# Minibinder designs against a Spirochaetota thioredoxin-dependent peroxiredoxin

Target sequence: MLSLGSSAPSVPVTDDQDNTVTLQDYSGRNVVVYAYPKDDTPGCTAEACSFRDQSSAIAQAGAIVLGVSPDTPASHRKFKEKYNLNFTLLSDPEHRLLEALGAWGEKTSYGKTSIGVLRSTFIFNPQGILIKSWPKVSPQSHGEEIATFLQEA

Starting binder sequence: DEVIEAPVQPGPNEEVTLRVNLREVRGVPPNDPFRRRQLLRRLRRLMRIVRAALRYARRRGEGHSPEARQIRRFGRMLRRLYRMVRRRERRQ

The predicted pose of the binder on its target:
Amino acid sequence: MLSLGSSAPSVPVTDDQDNTVTLQDYSGRNVVVYAYPKDDTPGCTAEACSFRDQSSAIAQAGAIVLGVSPDTPASHRKFKEKYNLNFTLLSDPEHRLLEALGAWGEKTSYGKTSIGVLRSTFIFNPQGILIKSWPKVSPQSHGEEIATFLQEA
Amino acid sequence: DEVIEAPVQPGPNEEVTLRVNLREVRGVPPNDPFRRRQLLRRLRRLMRIVRAALRYARRRGEGHSPEARQIRRFGRMLRRLYRMVRRRERRQ
């Protein structure tokens, strides 16, 4: 997991409008980056909708939200359209950004080890410095948890 | 929507496809300085990657290949977009 005080990784990824971007391109605001395994699955949908439902509170706190998963930009556009998501989703199919964040690693379930996205959230300040992370996220109401943190910080 | 792609290699084992959605670049609101600065930063970074890819091609003796010509054309497009976005800033 990326250490507090670290700079946002400079890994290029593709946004949901097919532009190459990095996290540093969003400097100047607080940036909430959340990693999730896969578009249009029950837990990931609940998580995305919680951020959507808190979008006004998060914007009022001077922050933006970026979601990151290995899905394609086309998948992200369909996911956003289906659930009326109002924030950017980043496509990281080679998991390079996820690895740099420490959000890609081994999971063990039923005695089987697999590799995948570790559901997590990171907040970078306007200078692109990591000030808070959630190495483990419960997807229900996570958007509210983030909005509360931003208002109290 | 008009997406321009350029596969580039700025170094050994550093293959990446750069993508620019021209409609999104041209659609940035003229009175949004944060979005404009973000876009200018992005374009500068892409131009740096293009320059690195051309340097790497030259070191490999491929500076005049068809691939290098495509990368140079993409670089010229990036510079034009950068100037266009900067002109909007000045007109504000």
């Amino acid at each position: 997991m990326l250490s507090l005080g670290s700079s946002a990784p400079s890994v290029p990824v593709t946004d949901d409008q097919d532009n190459t971007v990095t996290l540093q391109d969003y400097s100047g605001r607080n940036v909430v980056v959340y990693a999730y395994p896969k578009d249009d699955t029950p837990g990931c949908t609940a998580e995305a909708c919680s951020f959507r439902d808190q979008s006004s509170a998060i914007a009022q706190a001077g922050a933006i939200v970026l979601g990151v998963s290995p899905d394609t930009p086309a998948s992200h556009r369909k996911f956003k359209e289906k659930y009326n998501l109002n924030f950017t989703l980043l496509s990281d199919p080679e998991h390079r950004l996820l690895e740099a964040l420490g959000a890609w690693g081994e999971k063990t379930s039923y005695g089987k080890t697999s590799i995948g996205v570790l559901r997590s959230t990171f907040i970078f300040n306007p200078q692109g410095i990591l000030i808070k992370s959630w190495p483990k996220v419960s997807p229900q109401s996570h958007g509210e948890e983030i909005a509360t943190f931003l208002q109290e910080a | 929507d008009e997406v321009i792609e350029a596969p580039v290699q700025p170094g050994p084992n550093e293959e990446v496809t750069l993508r620019v959605n021209l409609r999104e670049v041209r659609g940035v609101p003229p009175n949004d300085p944060f979005r404009r600065r973000q876009l200018l930063r992005r374009l500068r970074r892409l131009m740096r990657i293009v320059r690195a890819a051309l340097r790497y091609a030259r070191r490999r003796g491929e500076g005049h290949s068809p691939e290098a010509r495509q990368i140079r054309r993409f670089g010229r497009m990036l510079r034009r977009l950068y100037r266009m976005v900067r002109r909007r800033e000045r007109r504000q």

All structures and effects on binding were predicted computationally, not measured.

## Arg19 to Gln

Replacing binder Arg19 with Gln sharply decreased predicted affinity relative to the starting design, the initial reference. Arg19, on the binder's second strand, had hydrogen-bonded to target Thr14 and paired through its backbone with target Thr20. The variant had no reliable pose. Gln could in principle keep the backbone pairing, so the contacts did not explain so large a loss.

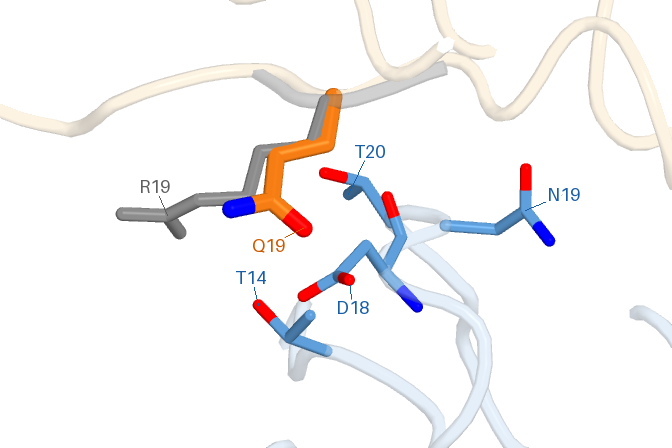
Arg19 to Gln overlaid on the reference pose, with the old side chain gray, the new one orange and target Thr14, Asp18, Asn19 and Thr20 blue. Dashes in these pictures mark polar contacts in a single prediction; a bond that most other predictions lack is treated as absent in the text.

## Asn21 to Gln

Predicted affinity decreased steeply when binder Asn21 became Gln. On the same strand, Asn21 had hydrogen-bonded to the backbone of target Gln17 and, through its own backbone, to target Asn19. No dependable pose emerged; the extra methylene may have carried the amide past its partner.

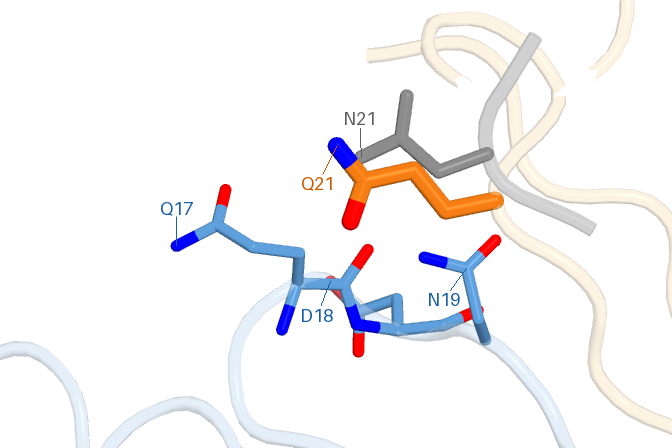
Asn21 to Gln overlaid on the reference pose, near target Gln17, Asp18 and Asn19.

## Asn21 to Gln and Arg42 to His

Combining Asn21 to Gln with Arg42 to His greatly decreased predicted affinity. Arg42, on the binder's second helix, had rested against target Asn19, Val21 and Asp25. The variant could not be placed confidently, but Gln21 alone had done as much, leaving the effect of His42 unknown.

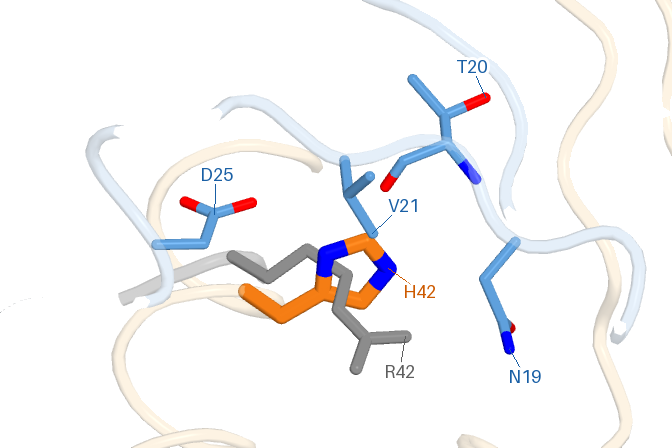
Arg42 to His overlaid on the reference pose, near target Asn19, Thr20, Val21 and Asp25.

## Val3 to Ile

Changing binder Val3 to Ile left predicted affinity essentially unchanged. Both branched side chains lay against target Asp18 from the first strand, and the added carbon found no new partner. The reference kept Val3.

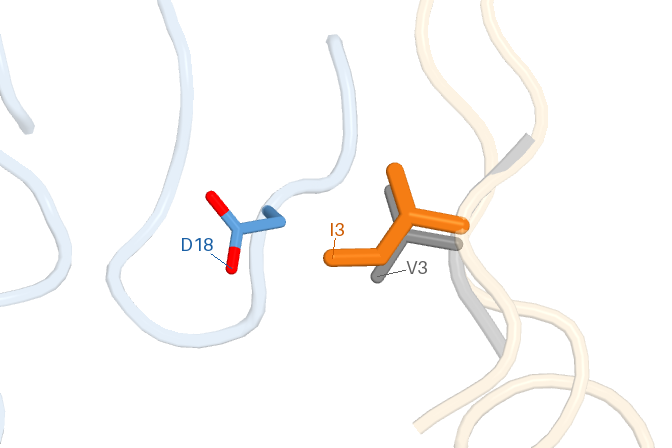
Val3 to Ile beside target Asp18.

## Gln38 to Val

With Val in place of binder Gln38, predicted affinity increased, and this design became the reference. Both residues packed from the second helix against target Asp25 and Tyr26. Elsewhere, binder Arg19 gained contact with target Asn19, and binder Phe34 with target Ile64. A compact nonpolar group probably suited the tyrosine's surroundings better than an amide with no hydrogen bond to the target.

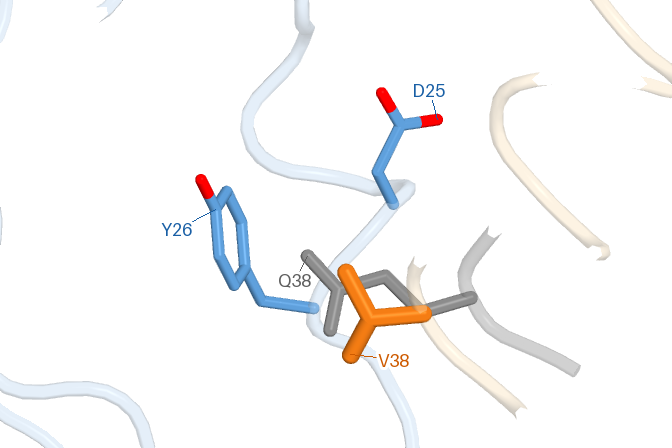
Gln38 to Val beside target Asp25 and Tyr26.

## Glu24 to Leu

A large decrease in predicted affinity followed the replacement of binder Glu24 with Leu. Glu24, in the first helix, had leaned on target Gln17, and the variant lacked a credible pose. A purely hydrocarbon side chain may have been a poor match for this polar patch.

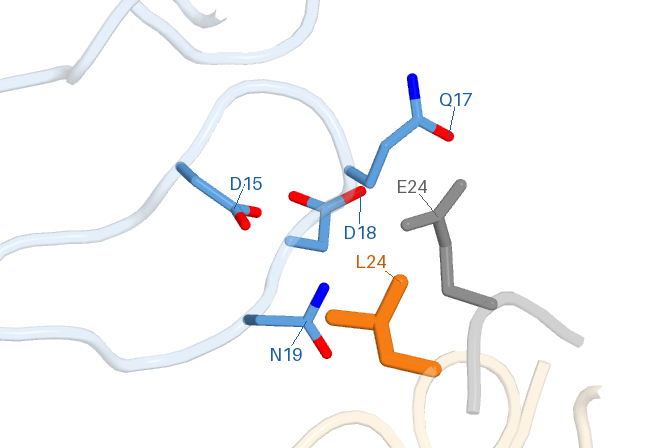
Glu24 to Leu overlaid on the reference pose, near target Asp15, Gln17, Asp18 and Asn19.

## Arg19 to Ser and Val20 to Leu

Together, Arg19 to Ser and Val20 to Leu decreased predicted affinity. Ser19 kept the backbone bonds to target Thr20 and hydrogen-bonded to the backbone of target Asp18, but lost Arg19's packing on target Asn19. Leu20 paired backbone to backbone with target Asp18, which Val20 had only grazed, while binder Arg42 lost contact with target Asp25. The lost packing may have outweighed the new hydrogen bonds, though neither replacement was isolated.

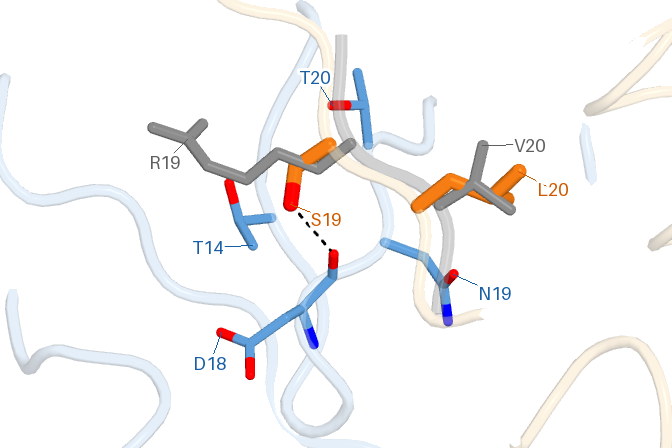
Arg19 to Ser and Val20 to Leu beside target Thr14, Asp18, Asn19 and Thr20.

## Val3 to Ile, with Val38 present

Val3 to Ile, now in the Val38 reference, made no appreciable difference to predicted affinity. Ile3 met target Asp18 as Val3 had, while binder Arg19 stopped packing on target Asn19. The extra bulk again appeared to offer nothing, and Val3 stayed.

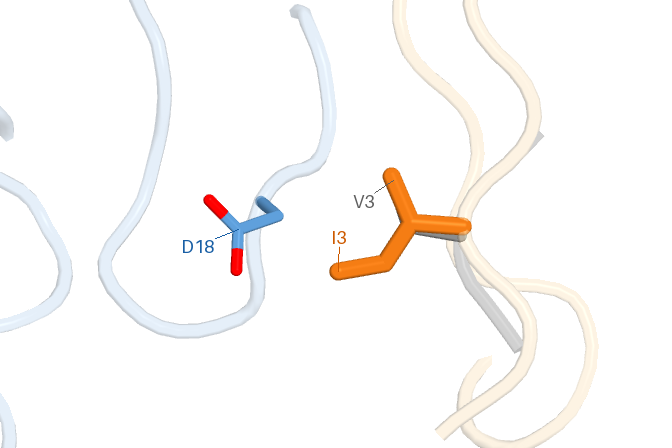
Val3 to Ile next to target Asp18.

## Asn21 to Leu and Arg42 to Gln

Predicted affinity decreased drastically with Asn21 to Leu and Arg42 to Gln. In the reference, Arg42 had formed a salt bridge with target Asp15 and packed on target Asn19, Val21 and Asp25. Gln lacked that charge, and Leu's side chain could not hydrogen-bond to the backbone of target Gln17. Either loss might explain why no reliable pose remained.

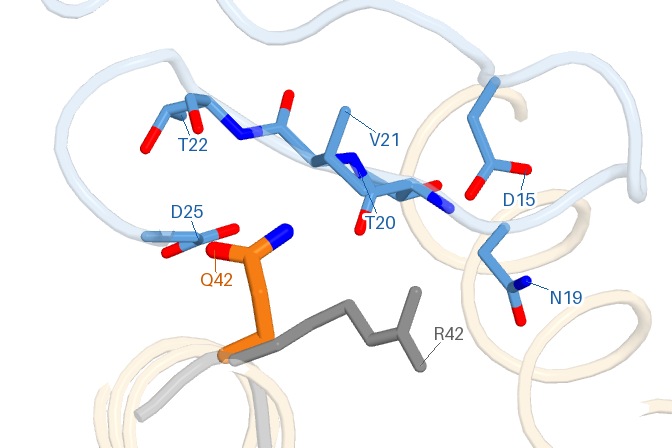
Arg42 to Gln overlaid on the reference pose, near target Asp15, Asn19, Thr20, Val21, Thr22 and Asp25.

## Arg23 to Tyr, Glu24 to Leu and Arg41 to Ser

The design carrying Arg23 to Tyr, Glu24 to Leu and Arg41 to Ser showed a steep decrease in predicted affinity. Binder Arg23 had made no lasting target contact, Glu24 had touched target Gln17, and Arg41 had packed on target Asp25 and Ser27. The pose became uncertain, as with Leu24 alone, so the other replacements could not be judged.

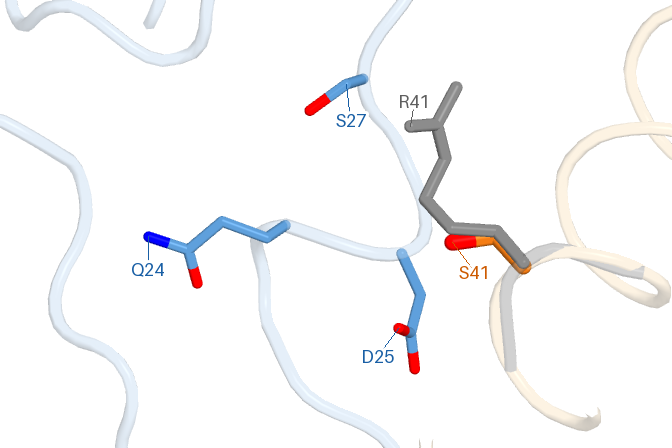
Arg41 to Ser overlaid on the reference pose, near target Gln24, Asp25 and Ser27.

## Arg19 to Lys and Glu24 to Thr

Arg19 to Lys with Glu24 to Thr increased predicted affinity, and both entered the reference. Lys19 kept the backbone bonds to target Thr20 without packing on target Asn19. Thr24 still touched target Gln17 and added a hydrogen bond to target Asn19, while binder Arg45 lost contact with target Val21. The new bond, or removing a negative charge near target aspartates, may have helped, but the replacements were not separated.

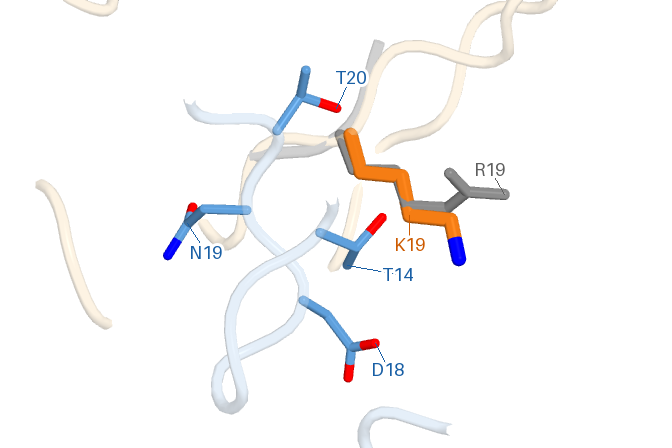
Arg19 to Lys beside target Thr14, Asp18, Asn19 and Thr20.

## Val20 to Lys and Arg41 to Tyr

When Val20 became Lys and Arg41 became Tyr, predicted affinity decreased sharply. Binder Val20 had only brushed target Asp18 and Asn19, whereas Arg41 had packed on target Asp25 and hydrogen-bonded to the backbones of Asp25 and Ser27. No trustworthy pose was found. A rigid ring might not reproduce those bonds, although Lys20 could also have disturbed the strand.

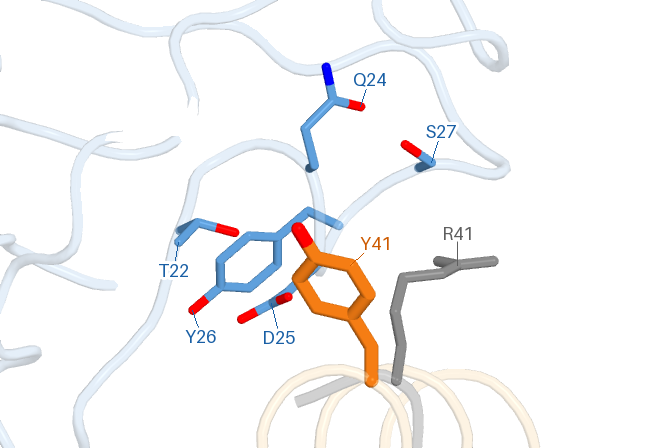
Arg41 to Tyr overlaid on the reference pose, near target Thr22, Gln24, Asp25, Tyr26 and Ser27.

## Asn21 to Arg, Val38 to Ala and Arg45 to Leu

Introducing Asn21 to Arg, Val38 to Ala and Arg45 to Leu greatly decreased predicted affinity. Binder Arg45 had hydrogen-bonded to target Thr22 and formed a salt bridge with target Asp25, neither possible for a Leu side chain. Ala38 offered less surface to target Tyr26, and Arg21 was much longer than the Asn that had reached the target Gln17 backbone. Any of these could have cost the design its well-defined pose.

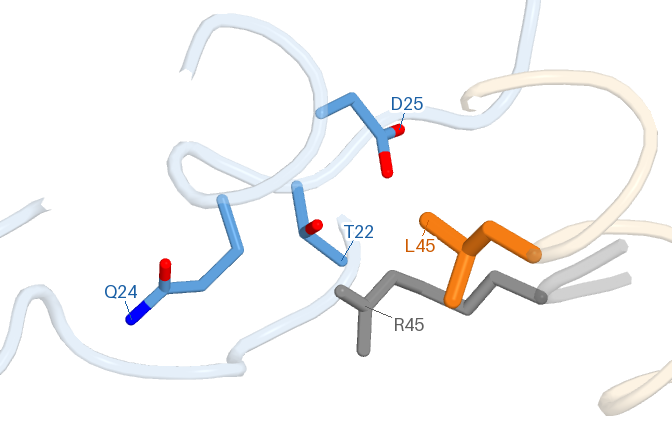
Arg45 to Leu overlaid on the reference pose, near target Thr22, Gln24 and Asp25.

## Asn31 to Gly

Predicted affinity held steady when binder Asn31 was replaced with Gly. Neither residue made persistent target contact from this loop, which probably explained the tolerance. The reference retained Asn31.

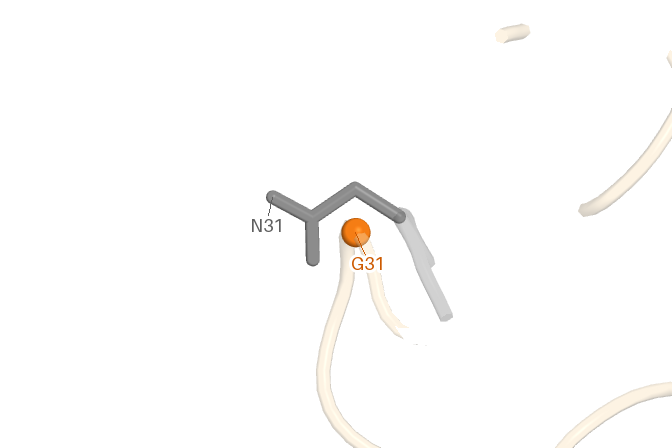
Asn31 to Gly, with no target residue close enough to be drawn.

## Glu15 to Arg

Replacing binder Glu15 with Arg left predicted affinity about the same. Both loop residues only skimmed target Arg96, apparently too lightly for the charge reversal to matter. The reference kept Glu15.

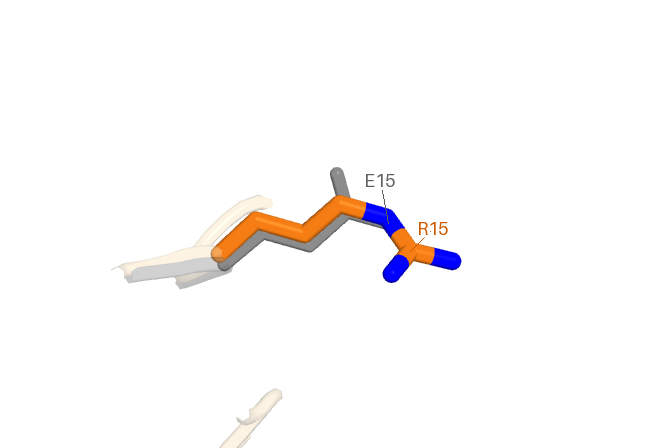
Glu15 to Arg, with no target residue near enough to be shown.

## Thr24 to Asn and Phe34 to His

Predicted affinity decreased with Thr24 to Asn and Phe34 to His. Asn24 preserved Thr24's contacts with target Gln17 and Asn19. Phe34, on the second helix, had covered target Tyr26, Gly28, Arg29 and Ile64, but His34 reached only Arg29; binder Arg41 meanwhile gained packing on target Ser27. The smaller, more polar ring seemed the likelier cause, though it was not tested alone.

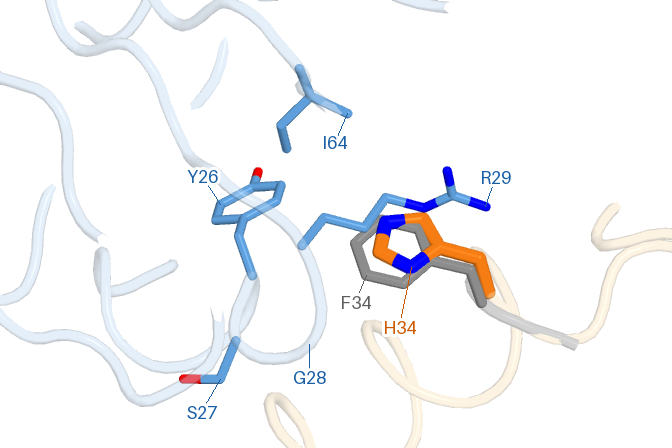
Phe34 to His beside target Tyr26, Ser27, Gly28, Arg29 and Ile64.

## Phe34 to Tyr and Arg42 to Val

Pairing Phe34 to Tyr with Arg42 to Val produced a large decrease in predicted affinity. The variant had no convincing pose. Tyr added a hydroxyl where Phe34 had met target Tyr26 and Ile64, and Val lacked the reach and charge of Arg42, which had lain against target Asn19 and Asp25. Either mismatch could have been responsible.

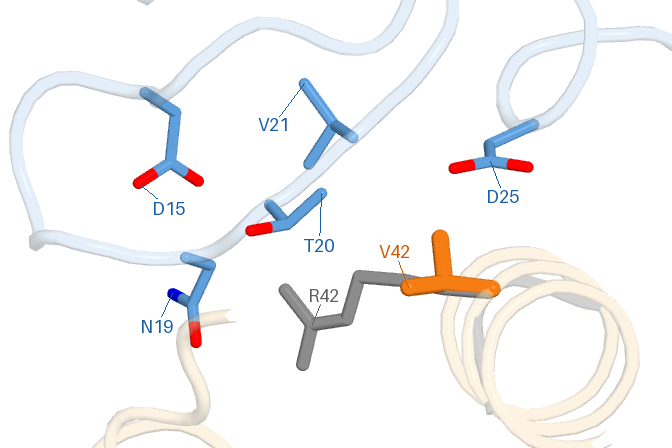
Arg42 to Val overlaid on the reference pose, near target Asp15, Asn19, Thr20, Val21 and Asp25.

## Asp1 to Ser, Arg35 to Ala and Ile49 to Met

With Asp1 to Ser, Arg35 to Ala and Ile49 to Met, predicted affinity increased, and all were carried forward. Binder positions 1 and 35 had no sustained target contact before or after. Ile49 had also had none, but Met49 reached from the second helix to target Pro12. Its longer, flexible side chain plausibly extended the nonpolar interface, although its contribution was not isolated.

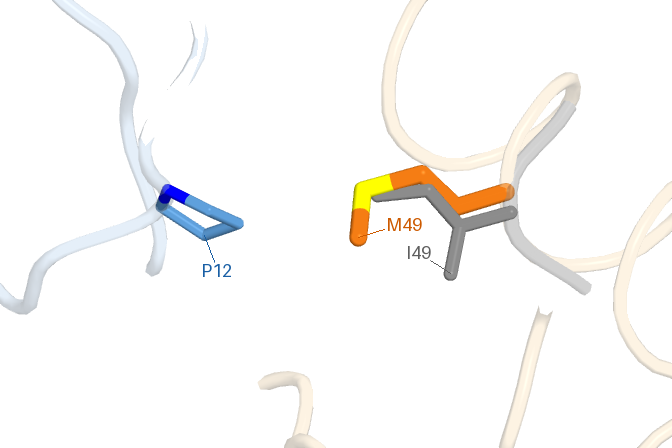
Ile49 to Met beside target Pro12.

## Final design and what the target favors

The best design carried Ser1, Lys19, Thr24, Ala35, Val38 and Met49. Its predicted affinity was far higher than that of the starting binder, and its interface was modelled with confidence.

Final binder sequence: SEVIEAPVQPGPNEEVTLKVNLRTVRGVPPNDPFARRVLLRRLRRLMRMVRAALRYARRRGEGHSPEARQIRRFGRMLRRLYRMVRRRERRQ

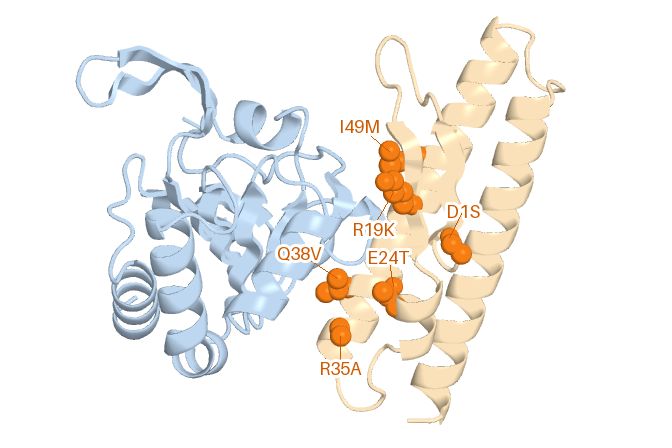
The final complex, with the target pale blue, the binder pale orange and side chains that differ from the start as orange spheres.

Along target Gln17 to Thr20, the predictions favored backbone pairing supported by short polar side chains: binder Asn21 at the Gln17 backbone and Thr24 at Asn19. Position 19, paired with target Thr20, did best as positively charged Lys or Arg.

On the binder's second helix, they favored nonpolar Phe34 and Val38 around target Tyr26, with Leu46 on target Thr20 and Met49 on target Pro12. Between these, Arg41 and Arg45 supplied hydrogen bonds and positive charge around target Asp25, and Arg42 packed on target Asn19 and Val21. Every design replacing one of these arginines lost predicted affinity, though always alongside other replacements.

The clearest things to avoid, each predicted to be harmful alone, were Gln at binder position 19 or 21 and Leu at 24. More polar rings at 34 were also suspect, while the replacements tried at 3, 15 and 31 brought no predicted benefit.